Q: The target is a bacterial GIY-YIG domain-containing protein, with this sequence: MYGKNYYVYIMSNNHCTVFYIGITNNLDRRSLEHIHKLHKNSFTAKYNIEKLLYYETYDNPDDAIRREKQLKKWGRSKKLMLIKKENPEMRNLLEE

The starting design is an 82-residue minibinder: NEEEEAEEELENATDDLAQRFMDLMFDFDENGSVSVEEVEELLADTEEVVKNPKSSSPLYTALIRKVFKMVKEFLAEVRAAQ

Modelled complex:
């Protein structure tokens, strides 16, 4: 059975001082670069939001949307705790 | 303690404002338009944080000031597109 995956993800600049939370059905480098670099003079382009810190996989888009909204309400410390549980060195998951 | 809480509040406000800004920019890219009122609200909320800092964190103070400048420029762009 072929199923679709939906990803709720957290990206950042290289210094991890700016975070972005989003949803995609394609978590590869080219797709994320397209989404985040579309506007050359945008905030994401200026701060190079290129680092994928964390993601969760869902097979139901409504569950992914609910999770995204939840994560957007979290304070920074709670988001950092979530990220560091699986990615304690804050590595760019696109490079591995 | 109050200093630790104030710094956390600045960090959280900065994260929230940057997220809202990036979401509005993505909407503008996708739809060719965005609500001027929503951008104006974002600018006002960002300005409040810049002008009434409860923390002196140098890193996040500089970041929120840059967000404020960029939101102002974005608002001008959105108005010109209307």
């Amino acid at each position: 059975m072929y199923g679709k995956n939906y990803y709720v993800y957290i990206m950042s600049n290289n210094h991890c001082t700016v975070f972005y939370i989003g949803i995609t059905n394609n978590l590869d480098r080219r797709s994320l670069e397209h989404i985040h670099k579309l506007h050359k003079n945008s905030f994401t382009a200026k701060y190079n939001i290129e680092k994928l810190l964390y993601y969760e996989t869902y097979d139901n888009p409504d569950d992914a949307i609910r999770r995204e909204k939840q994560l957007k309400k979290w304070g920074r410390s709670k988001k950092l705790m979530l990220i560091k549980k699986e990615n304690p060195e804050m590595r760019n998951l696109l490079e591995e | 303690n109050e200093e630790e809480e104030a710094e956390e509040e600045l960090e959280n406000a900065t994260d929230d404002l940057a997220q809202r800004f990036m979401d509005l920019m993505f909407d503008f890219d996708e739809n060719g338009s965005v609500s001027v009122e929503e951008v104006e609200e974002l600018l006002a909320d960002t300005e409040e944080v810049v002008k009434n800092p409860k923390s002196s964190s140098p890193l996040y103070t500089a970041l929120i000031r840059k967000v404020f400048k960029m939101v102002k420029e974005f608002l001008a762009e959105v108005r010109a597109a209307q």

Where do they meet?

A: Binder helix 1 runs across target Tyr20, Ile21 and Phe43 and pairs acidic side chains with target Lys72 and Arg76. Helix 3 adds contacts around target Thr17, Val18, Lys46 and Tyr47. Every structure and effect on binding here is computed by a prediction model, not measured. Each design changes the incumbent, the best binder so far, and is compared with it.

Q: What does F26K do, in helix 1?

A: Predicted affinity rises, making this the incumbent. Binder Phe26 lay against target Tyr20, Ile35 and His36, whereas lysine keeps only Ile35. The contacts don't explain the gain.

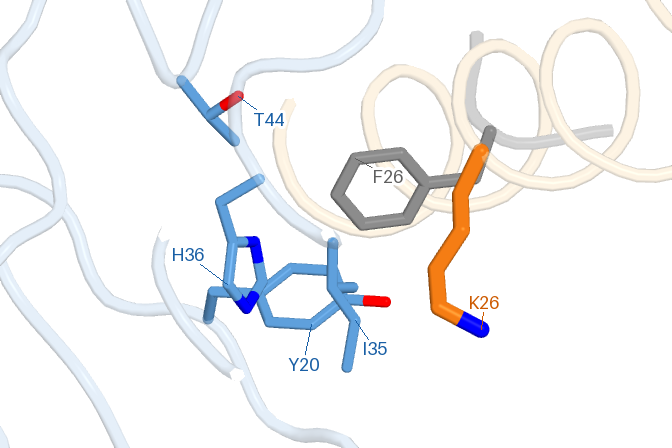
F26K is shown with target Tyr20, Ile35 and His36, with the old side chain gray, the new one orange and target residues blue. Throughout, dashed lines are the polar contacts of just the one model drawn; the description keeps to bonds found in a majority of the models.

Q: And Q19K with F21L, in the same helix?

A: Predicted binding is far weaker, and the model cannot place the binder reliably. Binder Gln19 hydrogen-bonded to the backbone of target Ile21, and binder Phe21 touched target Phe43. A lysine beside target Lys72 may be repelled, but either change could be responsible.

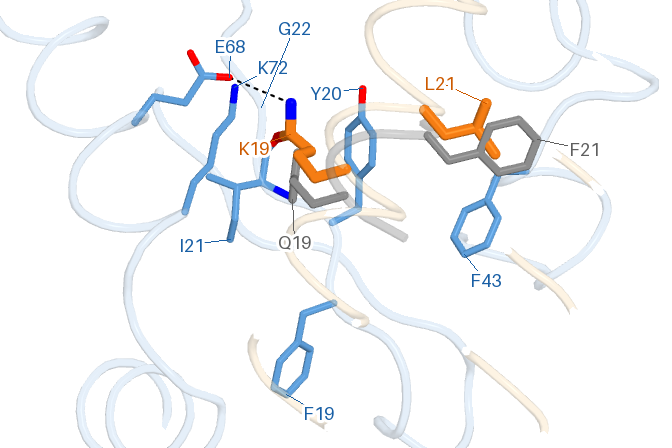
Q19K and F21L are shown with target Tyr20, Ile21, Phe43 and Lys72.

Q: What about M22F, also in helix 1?

A: It comes out far behind in the prediction. The ring keeps methionine's contacts with target Tyr20 and Thr44 but trades Phe43 for His36, and helix 3 loses some packing. A flexible side chain probably fits this patch better than a rigid ring.

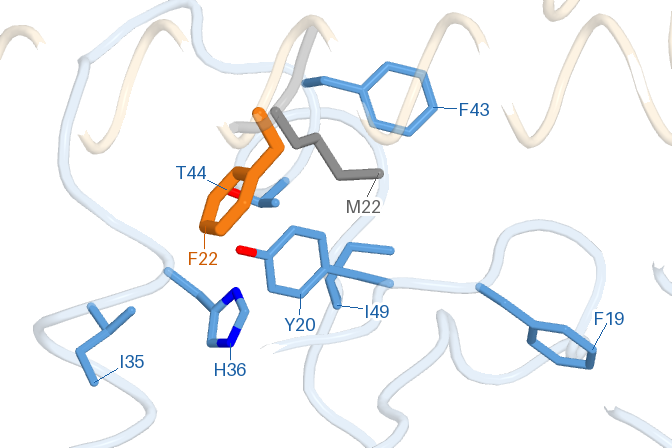
M22F is shown among target Tyr20, His36, Phe43 and Thr44.

Q: How does D15S fare with E47R?

A: Predicted affinity falls sharply, with no dependable placement of the binder. Serine cannot keep binder Asp15's salt bridge to target Arg76. That seems the likelier cause, since binder Glu47 in helix 2 had no lasting target contact, but neither change is isolated.

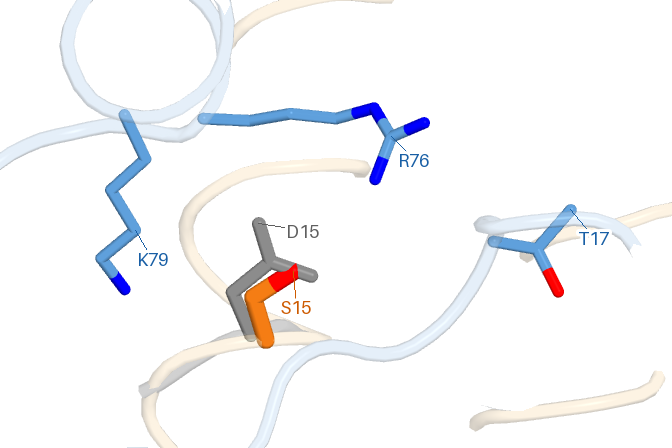
D15S is shown near target Arg76 and Lys79.

Q: What happens with L17I and D27E, both in helix 1?

A: The pair is predicted to boost binding and is carried forward. Neither position holds a target contact before or after, so the effect may be indirect. Binder Glu11 and Asp23 gain packing against target Arg76 and Tyr20 respectively, while contacts with target Ser42 and Tyr47 drop away.

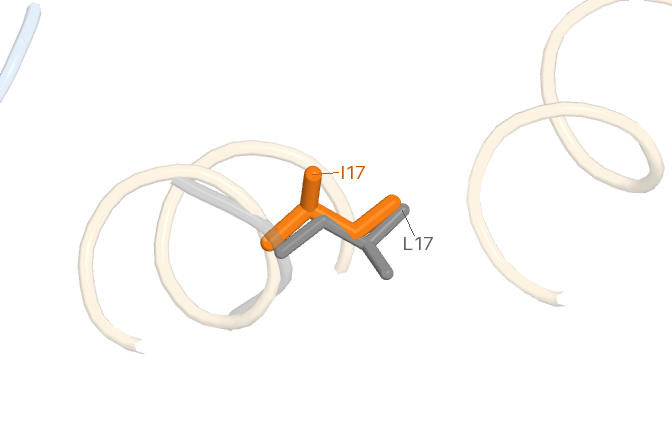
L17I is shown with no target residue close enough to draw.

Q: And Q19F with L59S?

A: This design is far less likely to bind, by the model, and its placement is uncertain. Phenylalanine cannot supply glutamine's side-chain hydrogen bond to target Ile21. Binder Leu59 in helix 3 only grazed target Thr17, which suggests, without proving, that Q19F matters more.

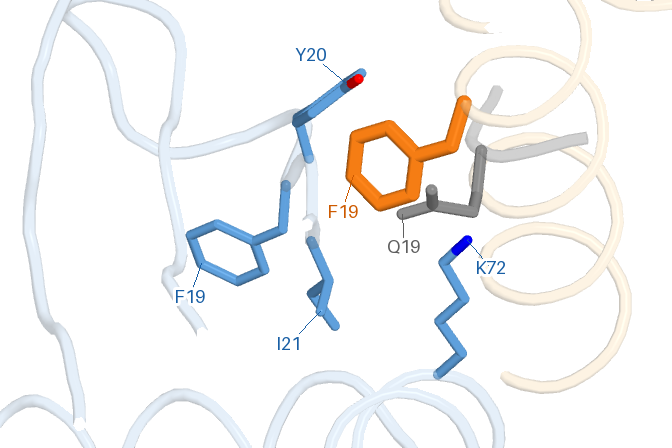
Q19F is shown with target Tyr20, Ile21 and Lys72.

Q: What about F21H with Y60F?

A: Predicted binding is far stronger, and this becomes the incumbent. Where binder Phe21 touched target Phe43, histidine packs against target Tyr47 and hydrogen-bonds to it. Binder Ala18 and Met22 now reach that tyrosine too. In helix 3, binder Phe60 still rests on target Arg76 but gives up the hydrogen bond. Closer packing around target Tyr47 may explain the gain, though the credit belongs to the pair.

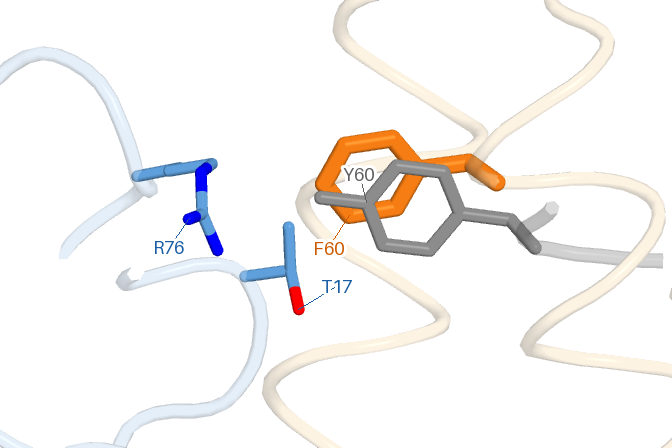
Y60F is shown beside target Thr17 and Arg76.

Q: What does A6E do?

A: Predicted affinity is about the same, so the incumbent stays. This position lies early in helix 1, where neither side chain steadily engages the target.

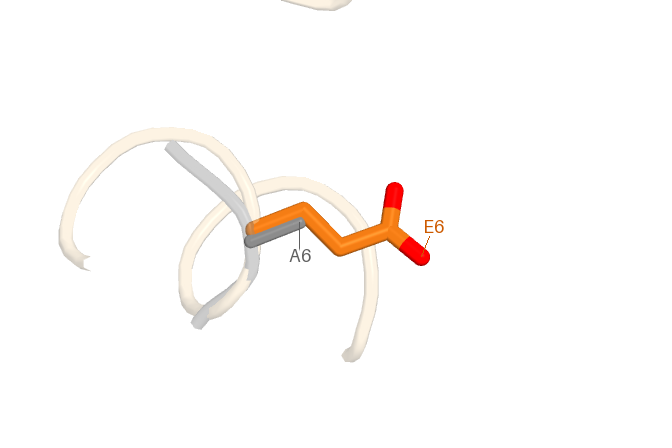
A6E is shown with no target residue in drawing range.

Q: And M70Y, in helix 3?

A: It comes out roughly level in the prediction and is not kept. Tyrosine covers target Lys46 and Tyr47 as methionine did, so the spot seems to have room for a ring.

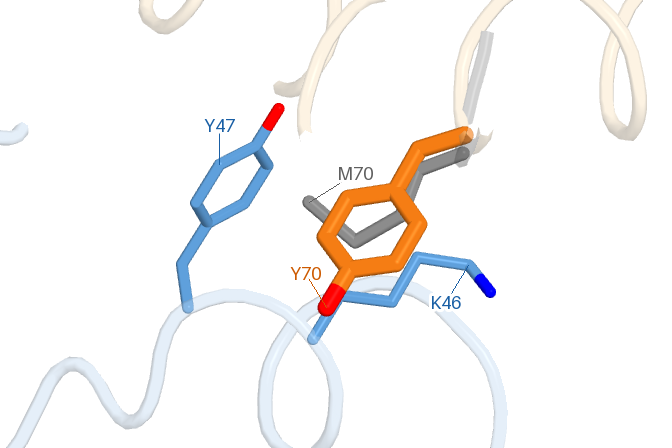
M70Y is shown against target Lys46 and Tyr47.

Q: How do K26A and F60W fare together?

A: Predicted binding hardly moves, and the incumbent stands. Alanine retains lysine's contact with target Phe43. Tryptophan stays on target Arg76 and adds target Thr17, but binder Leu59 loses that threonine, perhaps an even trade.

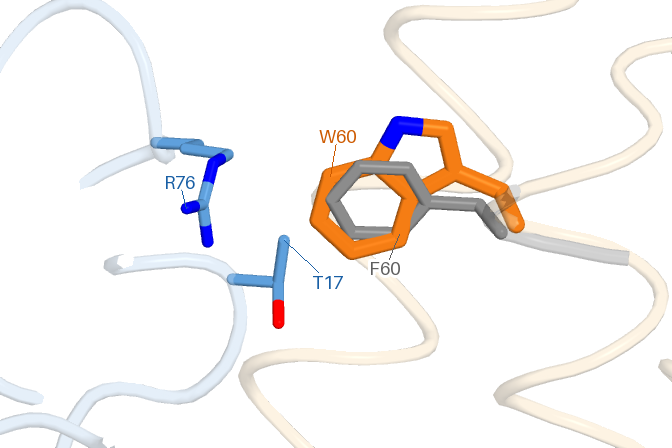
F60W is shown with target Thr17 and Arg76.

Q: What about N12D with D23L, in helix 1?

A: They are predicted to diminish binding greatly. Binder Asn12 hydrogen-bonded to the backbone of target Arg76, which aspartate only brushes. Leucine forfeits binder Asp23's hydrogen bond to target Tyr20 and salt bridge to target Lys72. Binder Asp15 also loses its bridge to target Arg76. Either change could have unsettled these polar links.

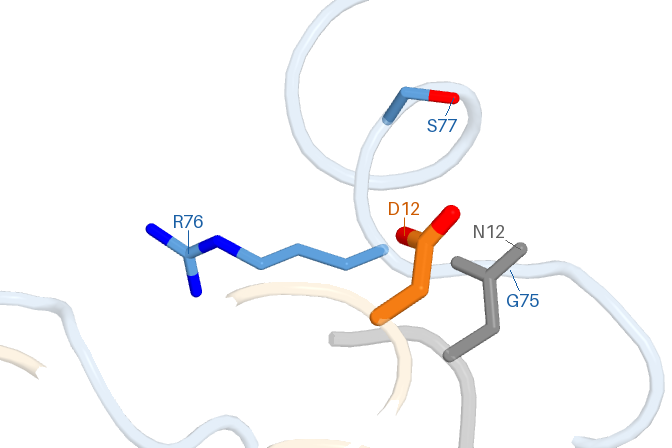
N12D is shown near target Gly75, Arg76 and Ser77.

Q: And K26I with T61A?

A: The design is about as likely to bind, by the model, so neither is kept. Isoleucine touches target Tyr20 and His39 instead of Phe43, while binder position 61 in helix 3 has no stable target contact either way.

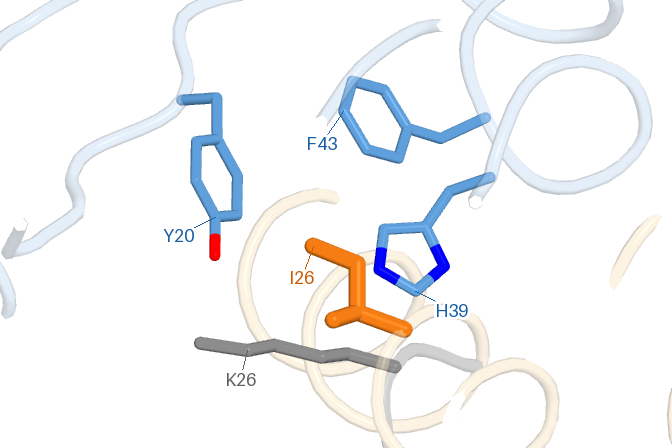
K26I is shown with target Tyr20, His39 and Phe43.

Q: What if K26I comes with H21Y?

A: Predicted affinity falls. Binder Tyr21 lacks histidine's hydrogen bond to target Tyr47 and merely skims target Phe43. Binder Ala18 and Met22 lose target Tyr47 too, while the isoleucine meets target Tyr20 and Ile35. Since K26I was tolerated alongside T61A, losing histidine is the likelier cause.

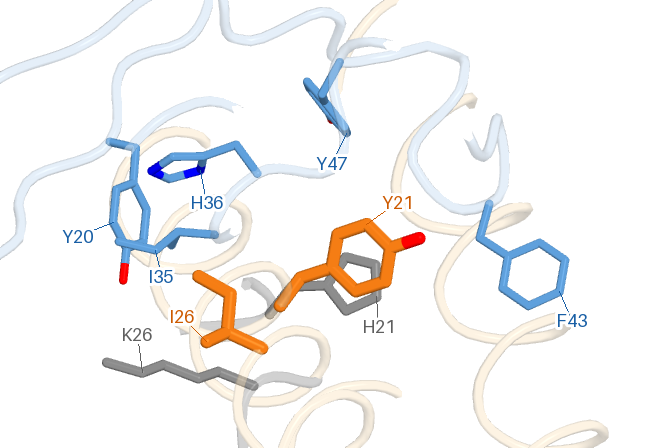
K26I and H21Y are shown with target Tyr20, Ile35, Phe43 and Tyr47.

Q: How about L59A with M70Y?

A: Predicted binding is essentially unchanged, and the incumbent remains. Alanine gives up leucine's contact with target Thr17, and tyrosine again lies on target Lys46 and Tyr47. The leucine's contact appears dispensable.

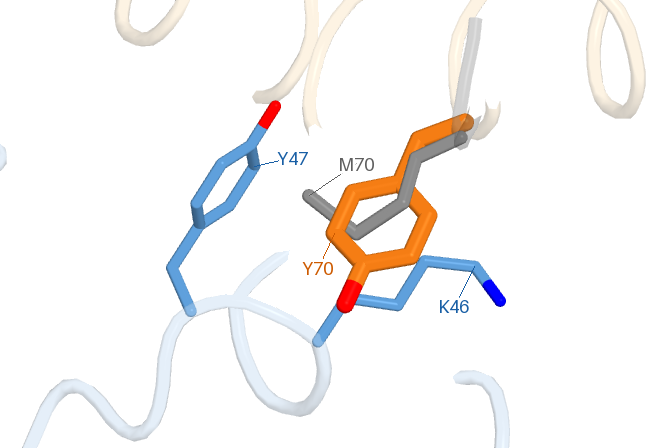
M70Y is shown beside target Lys46 and Tyr47.

Q: And D23Q with L59N?

A: Predicted binding is much weaker. Glutamine keeps neither of aspartate's links to target Tyr20 and Lys72, asparagine scarcely reaches target Thr17, and binder Asn12 loses its hold on target Gly75 and Arg76. Given the tolerance for L59A, removing the acid probably matters more.

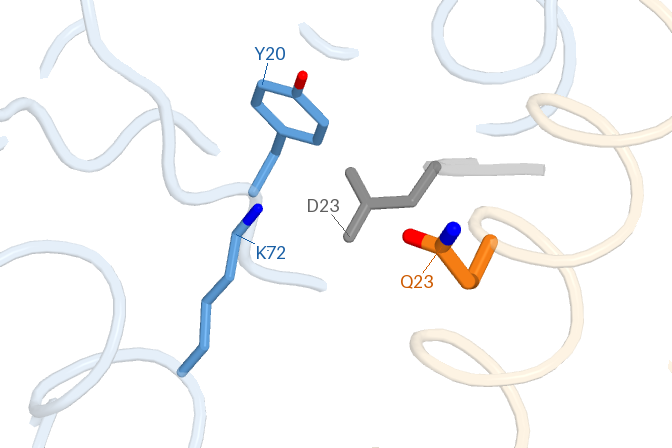
D23Q is shown with target Tyr20 and Lys72.

Q: What do D15Y and M70E do?

A: They come out far behind in the prediction. Tyrosine replaces aspartate's salt bridges to target Arg76 and Lys79 with broader packing and a hydrogen bond to that lysine. Glutamate forms a salt bridge with target Lys46 but leaves target Tyr47. The binder shifts, and its Asn12 loses the backbone bond to target Arg76. The new contacts apparently cannot replace the old.

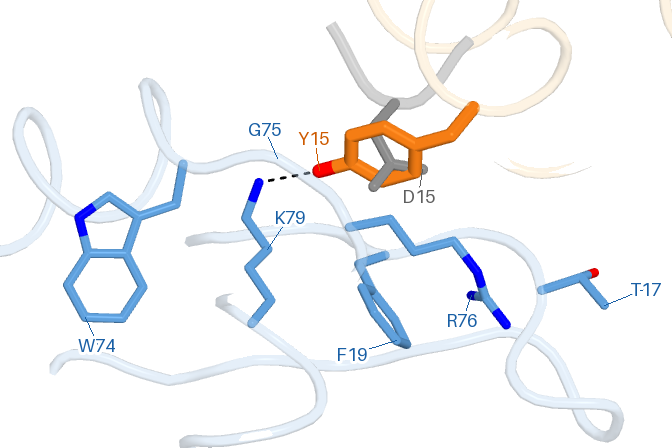
D15Y is shown among target Phe19, Gly75, Arg76 and Lys79.

Q: What about K26T?

A: Predicted affinity holds about steady, so lysine stays. Threonine only grazes target Tyr20 and Phe43, suggesting that lysine's packing on the latter contributes little.

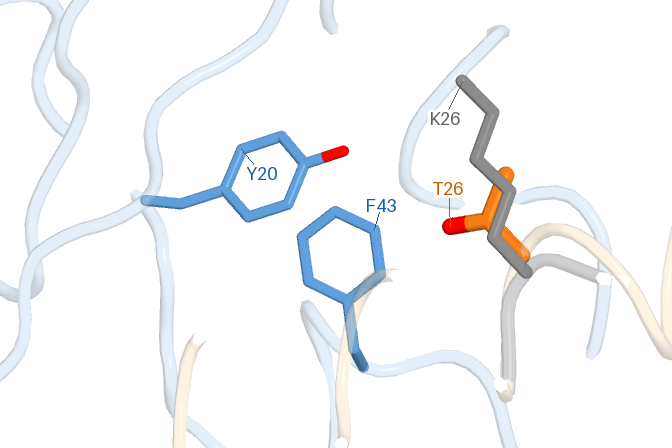
K26T is shown near target Tyr20 and Phe43.

Q: And Q19V?

A: Predicted affinity falls steeply. Valine loses the hydrogen bond to the backbone of target Ile21 and makes only glancing contacts, while binder Asp15 loses its bridge to target Arg76. This lone change suggests that the position needs glutamine's reach and amide group.

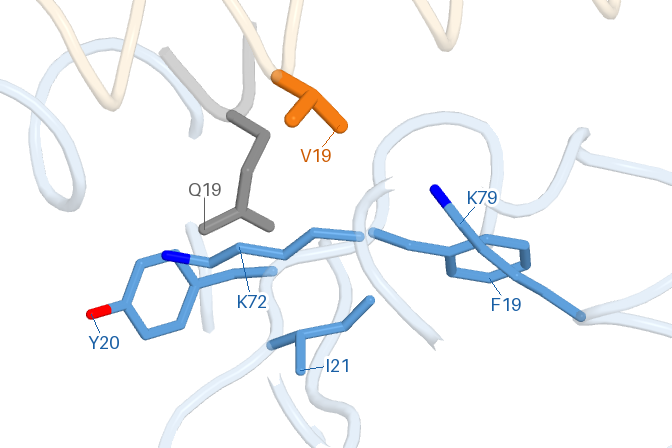
Q19V is shown with target Phe19, Tyr20, Ile21 and Lys72.

Q: Which design is best overall?

A: The one carrying L17I, F21H, F26K, D27E and Y60F. Its predicted binding is far stronger than the starting design's, and its interface is modelled with confidence. Its sequence is: NEEEEAEEELENATDDIAQRHMDLMKEFDENGSVSVEEVEELLADTEEVVKNPKSSSPLFTALIRKVFKMVKEFLAEVRAAQ

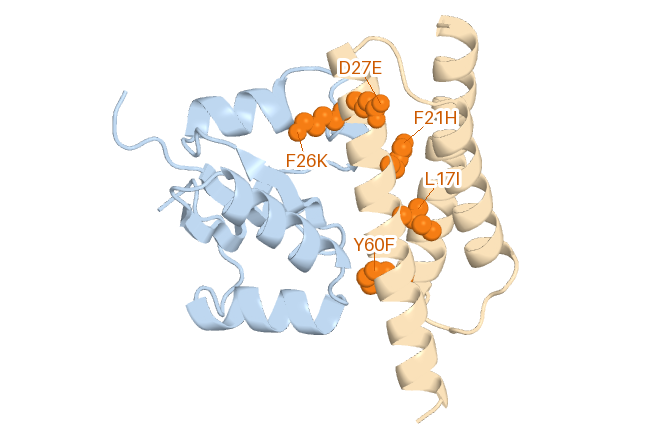
The whole complex is shown with the target pale blue, the binder pale orange and side chains that differ from the start as orange spheres.

Q: So what does this target want from a binder?

A: The predictions favor a helix with precisely placed polar groups. Binder Gln19 and Asn12 offer amides to the target backbone at Ile21 and Arg76 respectively. Binder Asp15 pairs with target Arg76 and Lys79, and binder Asp23 with target Lys72 and Tyr20. Flexible binder Met22 fits among target Tyr20, Phe43 and Tyr47, while binder His21 hydrogen-bonds to that last tyrosine. The evidence is cleanest for binder Gln19 and Met22, which were each changed alone.

Elsewhere the binder has more freedom. Position 26 does better with lysine than phenylalanine and tolerates smaller residues, position 60 accepts phenylalanine or tryptophan, and position 70 takes methionine or tyrosine. The predictions argue against replacing the amides at 12 and 19, removing the acids at 15 and 23, or putting tyrosine at 21 or phenylalanine at 22.